# Reshaping a minibinder against the nucleoid protein Hbs

The target, bacterial nucleoid protein Hbs from Nitrosomonadaceae: MNKNEFIEAIATKTGCSKADANRTVGALIEIISDTLQKGDSLSLPGFGSFEVRERAARTGRNPRTGEELKIAASRIPAFKPGAALKTAVNGDGKK

The starting binder, 63 residues long: SEEIRQYARAFLSMARESGDKMEAWIYYHLSGSLAGMVGDFEAINAFLSFMEKNEDEFEVDFH

Folding the sequences together gives this model.
Amino acid sequence: MNKNEFIEAIATKTGCSKADANRTVGALIEIISDTLQKGDSLSLPGFGSFEVRERAARTGRNPRTGEELKIAASRIPAFKPGAALKTAVNGDGKK
Amino acid sequence: SEEIRQYARAFLSMARESGDKMEAWIYYHLSGSLAGMVGDFEAINAFLSFMEKNEDEFEVDFH
Repeated sequence: MNKNEFIEAIATKTGCSKADANRTVGALIEIISDTLQKGDSLSLPGFGSFEVRERAARTGRNPRTGEELKIAASRIPAFKPGAALKTAVNGDGKK
Repeated sequence: SEEIRQYARAFLSMARESGDKMEAWIYYHLSGSLAGMVGDFEAINAFLSFMEKNEDEFEVDFH
């Protein structure tokens, strides 16, 4: 299934136009992105959650030159998987 | 659950076609979550590969 087929499926299931379905998918992505940019989290029970985590300032090394690098404190988007994905990854038995 | 597999693959396609890395990251997680429900390891591995390549910008917490 590609994007266009998915949009049509949403429109059929909800009884809205394809244009409305397309705007809804775009809004979903934008809302998640905007939520994280504000430092907030978003939870979809059973699916997983999107959150922001802080990384403290630290010192690293340029692997090419070996020079010491100062890495600024930053905020990083994080995802916490729901049970199904977590089980699938760990149940595969590989590292 | 053929429908869930098809939805996971739709999100995977959207992730691969995305020109914005944050948008791609969101689509990969939507794809990976659905793929986990049906054991679509091809889609799961695509998600994990993206996370490995971008571990300095994004995080996934399996704990």

The site is largely hydrophobic. Binder helix 1 lies against target M1 and F6, helix 2 covers I29, L36, F47, F50 and F79, and helix 3 reaches L85 and V89. A short binder strand pairs with the target's P77–F79 backbone, beside R53 and R55.

All structures and binding effects here come from computation, with nothing measured. Each trial mutates the baseline, the best binder so far.

## 1. R9E and F11V

What happens to affinity when R9E and F11V enter the binder? Predicted affinity rises. In helix 1, position 9 only grazes target M1 with either charge, and the smaller V11 still packs on target F6. Binder F41 eases away from target A88. These contacts don't explain the gain or single out either mutation. Both join the baseline.

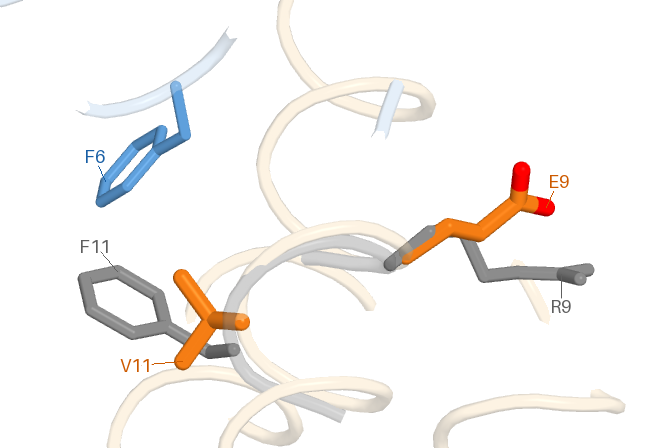
R9E and F11V with target F6, showing old side chains in gray, new ones in orange and target residues in blue. The close-ups each come from a single predicted structure, whose polar contacts are dashed; the description keeps to bonds found in a majority of the models.

## 2. F62W

If we swap in F62W, does the binder hold on any differently? Not really; the predicted hold is about the same. Near the binder's C-terminus, tryptophan keeps phenylalanine's packing on target P81, K86 and V89 and its backbone hydrogen bond to K86. It also reaches L85, while binder L30 meets target F50. The extra contact brings no clear gain, so F62 stays.

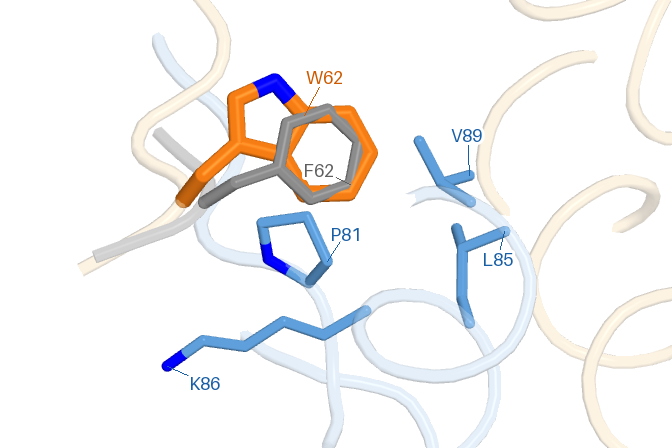
F62W with target P81, L85, K86 and V89.

## 3. F47P and F58Y

Is there any binding benefit from F47P with F58Y? None; the pair is a large predicted liability. Binder F47 packs on target L85, and loop residue F58 on target P77. The variant has no reliable placement on the target. Proline lacks a backbone NH and may disrupt helix 3, though tyrosine's added hydroxyl could also contribute.

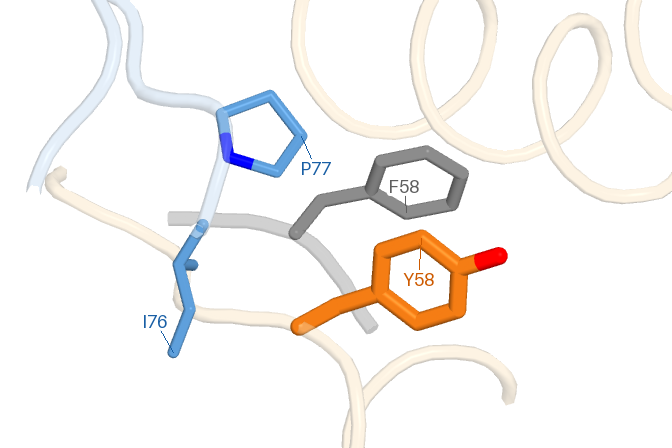
F58Y with target I76 and P77.

## 4. F41L and E59Y

What do F41L and E59Y do to affinity? They lower it sharply in the prediction. Binder F41, in helix 3, only brushes target A88. Strand residue E59 forms salt bridges with target R53 and R55, packs on A78, and makes backbone hydrogen bonds to P77 and F79. The variant's position is uncertain, but losing the negative charge is a plausible cause.

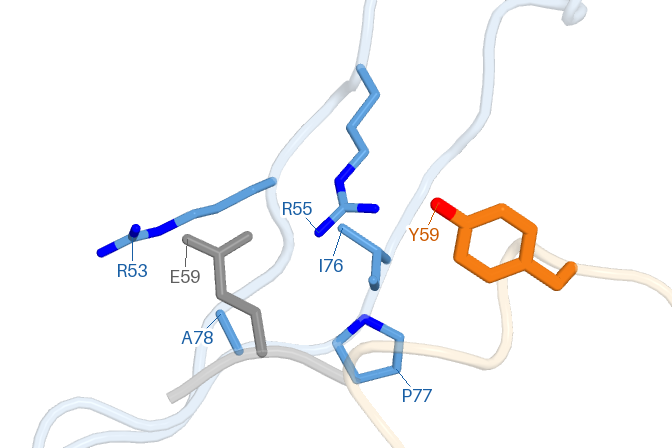
E59Y laid onto the earlier design's pose, with target R53, R55, I76, P77 and A78.

## 5. W25V

What happens when W25V is introduced? Predicted affinity plunges. From helix 2, binder W25 spans target L36, F50, P77, A78 and F79. With valine, no dependable complex emerges. This small, branched side chain probably leaves much of that hydrophobic pocket empty.

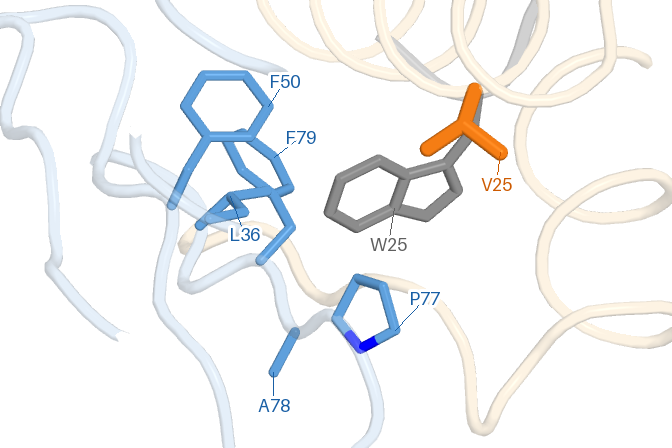
W25V laid onto the earlier design's pose, with target L36, F50, P77, A78 and F79.

## 6. L34I and L48I

Does the L34I and L48I variant grip the target differently? Yes, its modelled grip is far weaker. Binder L34 in helix 2 packs on target F47, and L48 in helix 3 on target V89. Isoleucine is just as greasy, yet the variant finds no clear pose. Branching next to the backbone may fit poorly at either position, or both.

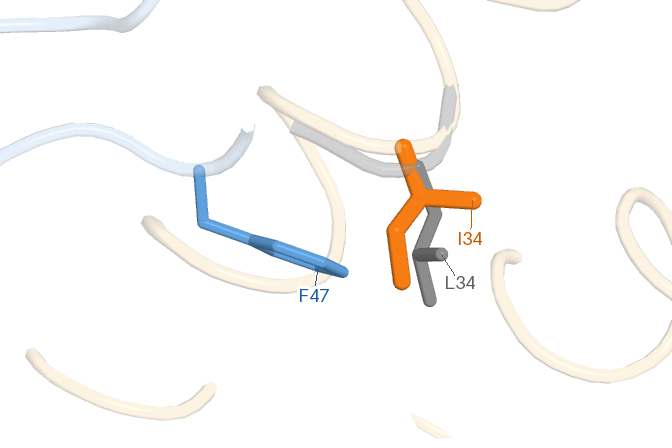
L34I laid onto the earlier design's pose, with target F47.

## 7. A10E and E59L

Any benefit from A10E with E59L? No, a severe penalty is predicted. Binder A10 sits against target M1 and F6, where glutamate would push a charge into a nonpolar contact. Leucine, meanwhile, cannot replace E59's salt bridges to target R53 and R55. Either could explain why the binding arrangement becomes uncertain.

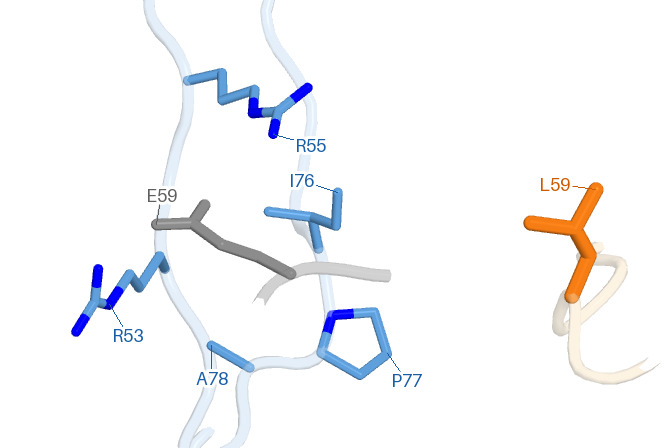
E59L laid onto the earlier design's pose, with target R53, R55, I76, P77 and A78.

## 8. F41K and E59D

What do F41K and E59D do to the binder's affinity? They lower the computed affinity. Lysine puts a charge where binder F41 skims target A88. Aspartate keeps E59's charge but may be too short to engage both target arginines. The loss is milder than with tyrosine or leucine at 59, which fits a role for charge, but the accompanying mutations differ and this pose is also unreliable.

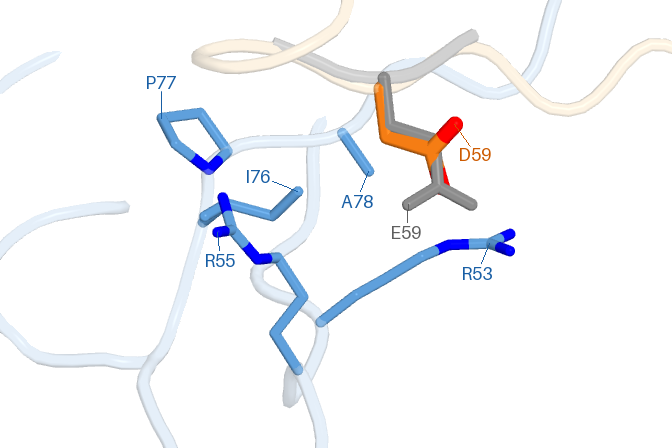
E59D with target R53, R55, I76, P77 and A78.

## 9. H29W and F58W

How does affinity respond to H29W and F58W? It is predicted to fall steeply. Binder H29, in helix 2, rests on target F50 and F79, and F58 on target P77. The variant has no convincing placement. Tryptophan enlarges both side chains and may crowd either spot.

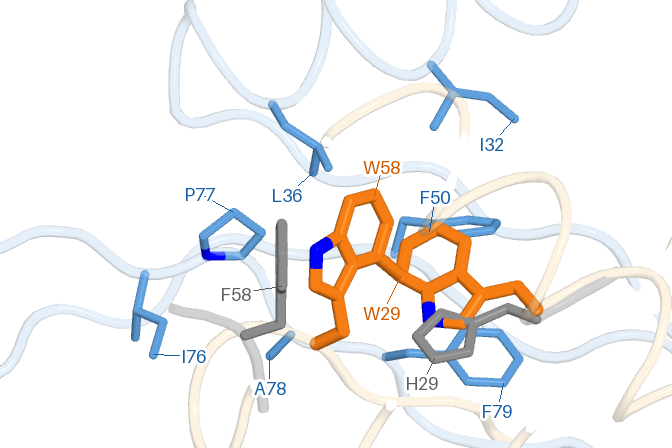
H29W and F58W laid onto the earlier design's pose, with target I32, L36, F50, I76, P77, A78 and F79.

## 10. W25M and H29F

With W25M and H29F swapped in, does the hold change? Yes, the binder is expected to lose hold. These helix neighbours both pack on target F50 and F79 in the baseline, but their new contacts can't be trusted. Methionine gives up a broad, flat ring, while phenylalanine adds bulk at 29. Hydrophobicity alone seems insufficient here.

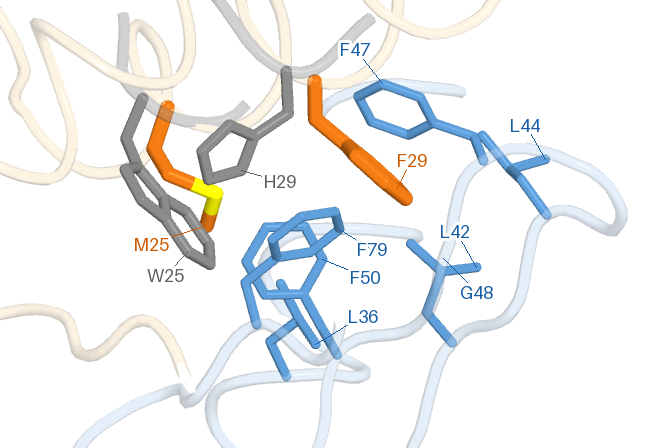
W25M and H29F with target L36, L44, F47, F50 and F79.

## 11. E3L and F62Q

Does binding benefit from E3L and F62Q? No, it suffers badly in the model. Leucine removes the salt bridge between binder E3, in helix 1, and target K13. Glutamine replaces the ring lying on target P81, K86 and V89 with a polar amide. No settled pose remains, and either loss could be responsible.

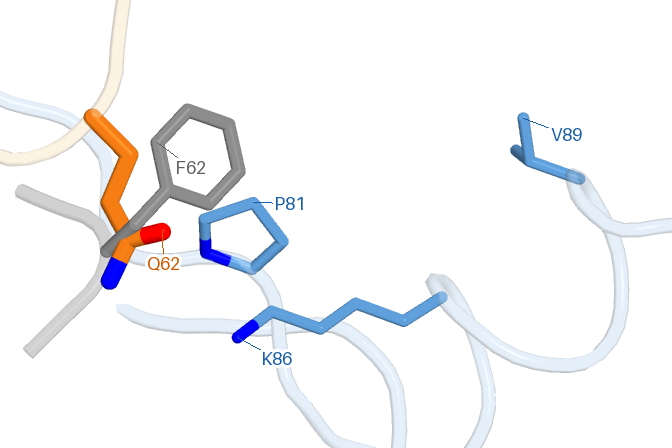
F62Q with target P81, K86 and V89.

## 12. H29S

What does H29S do to affinity? It raises predicted affinity greatly. Serine still touches target F50 and F79, while binder M22 gains contact with target S33 and binder L30 with target F50. A smaller residue may let helix 2 settle more snugly, which also fits the losses in variants carrying tryptophan or phenylalanine here. H29S joins the baseline.

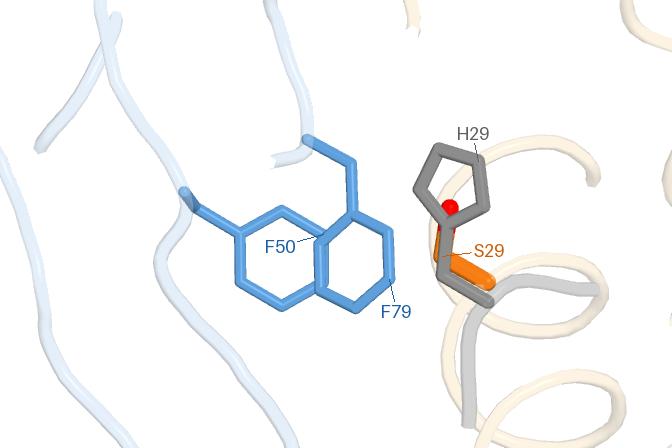
H29S with target F50 and F79.

## 13. W25R and E52I

What happens when W25R and E52I go in? Computed affinity drops drastically. Binder E52, in helix 3, has no consistent target contact, whereas W25 fills the pocket by target F50 and F79. The variant's placement is doubtful. Burying arginine's charge there is the likelier problem, although E52I is not tested alone.

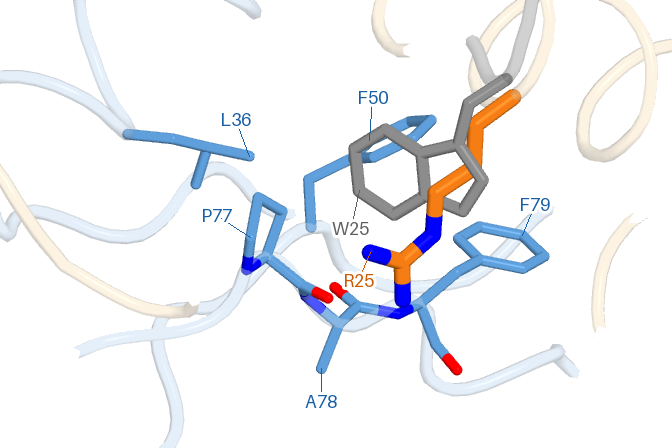
W25R laid onto the earlier design's pose, with target L36, F50, P77, A78 and F79.

## 14. M22D and E55K

Does the M22D and E55K variant hold on differently? Yes, far more weakly by prediction, and with no trustworthy pose. Binder M22, in helix 2, packs on target S33, L36 and P77, a mostly nonpolar patch ill-suited to aspartate. Loop residue E55 hydrogen-bonds through its backbone to target R55. Lysine could keep that bond, but might repel the arginine.

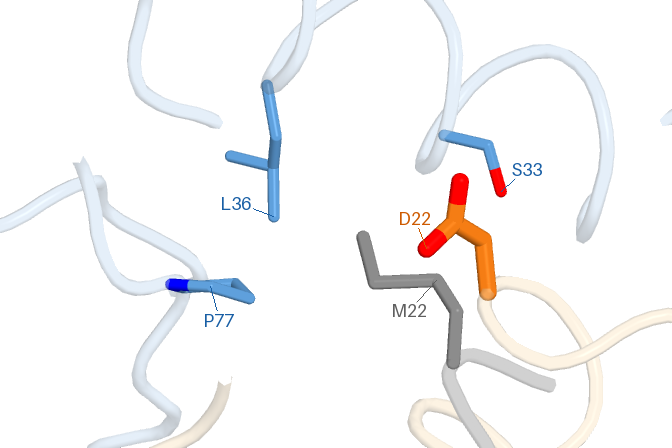
M22D with target S33, L36 and P77.

## 15. Q6D and W25F

Is there any benefit from Q6D with W25F? Yes, a predicted benefit. In helix 1, D6 packs on target M1 as glutamine does. F25 gives up target L36 but keeps F50, P77, A78 and F79. Unlike valine, methionine or arginine, it preserves an aromatic ring, which this pocket seems to prefer. The contacts don't reveal which mutation brings the gain, and both enter the baseline.

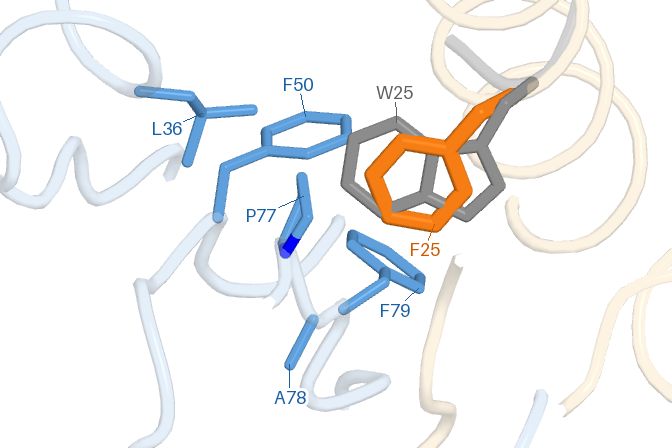
W25F with target L36, F50, P77, A78 and F79.

## 16. L30M and F62Y

What do L30M and F62Y do to affinity? They lower it, according to the model. In helix 2, L30's packing on target F50 gives way to methionine's glancing touches on target L28, I29, F47 and F50. Y62 keeps target P81 and V89 but trades packing on K86 for a backbone hydrogen bond.

Elsewhere, binder F47 gains target F79, but M22 loses target L36 and M37 loses target F47. Looser packing along helix 2 may explain the decline. The baseline keeps L30 and F62.

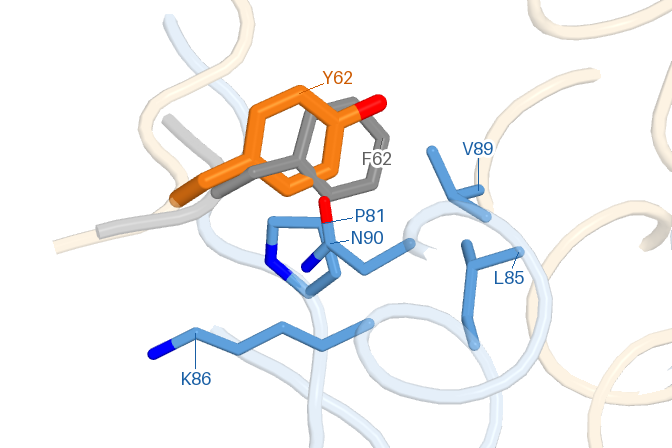
F62Y with target P81, L85, K86, V89 and N90.

## What Hbs wants from a binder

The best design comes from trial 15 and carries Q6D, R9E, F11V, W25F and H29S. It is predicted to bind far better than the start, with a confidently modelled interface.

Its sequence: SEEIRDYAEAVLSMARESGDKMEAFIYYSLSGSLAGMVGDFEAINAFLSFMEKNEDEFEVDFH

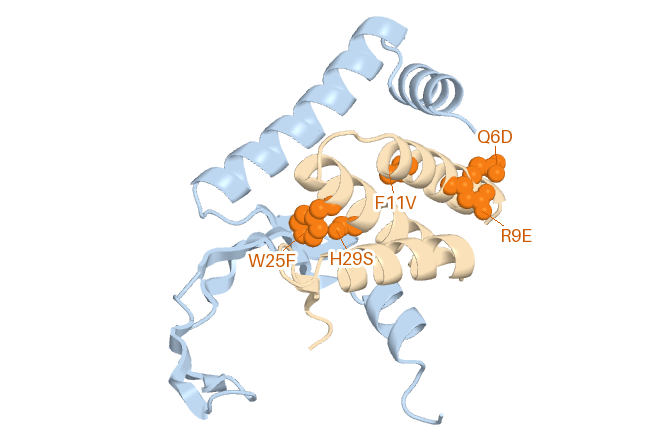
The whole final complex, with the target in pale blue, the binder in pale orange and side chains that differ from the start as orange spheres.

The predictions favor an aromatic ring at binder position 25 and a small residue at 29, both facing target F50 and F79. They also favor keeping the surrounding nonpolar contacts: binder A10 against target F6, M22 against L36, L30 against F50, and L34 against F47, with binder F47 and L48 on target L85 and V89.

Toward the binder's C-terminus, the preferred designs keep F58 on target P77 and the acidic E59 and D61 beside the target's arginines. Phenylalanine or tryptophan suits position 62, over target P81 and V89.

The models argue against shrinking position 25 to valine, adding bulk at 29, placing charges on hydrophobic patches, removing E59's charge, and putting proline or new backbone-adjacent branching into the contact positions of helices 2 and 3 tested here. Apart from W25V, these warnings rest on paired mutations, so the blame at any single position remains an inference.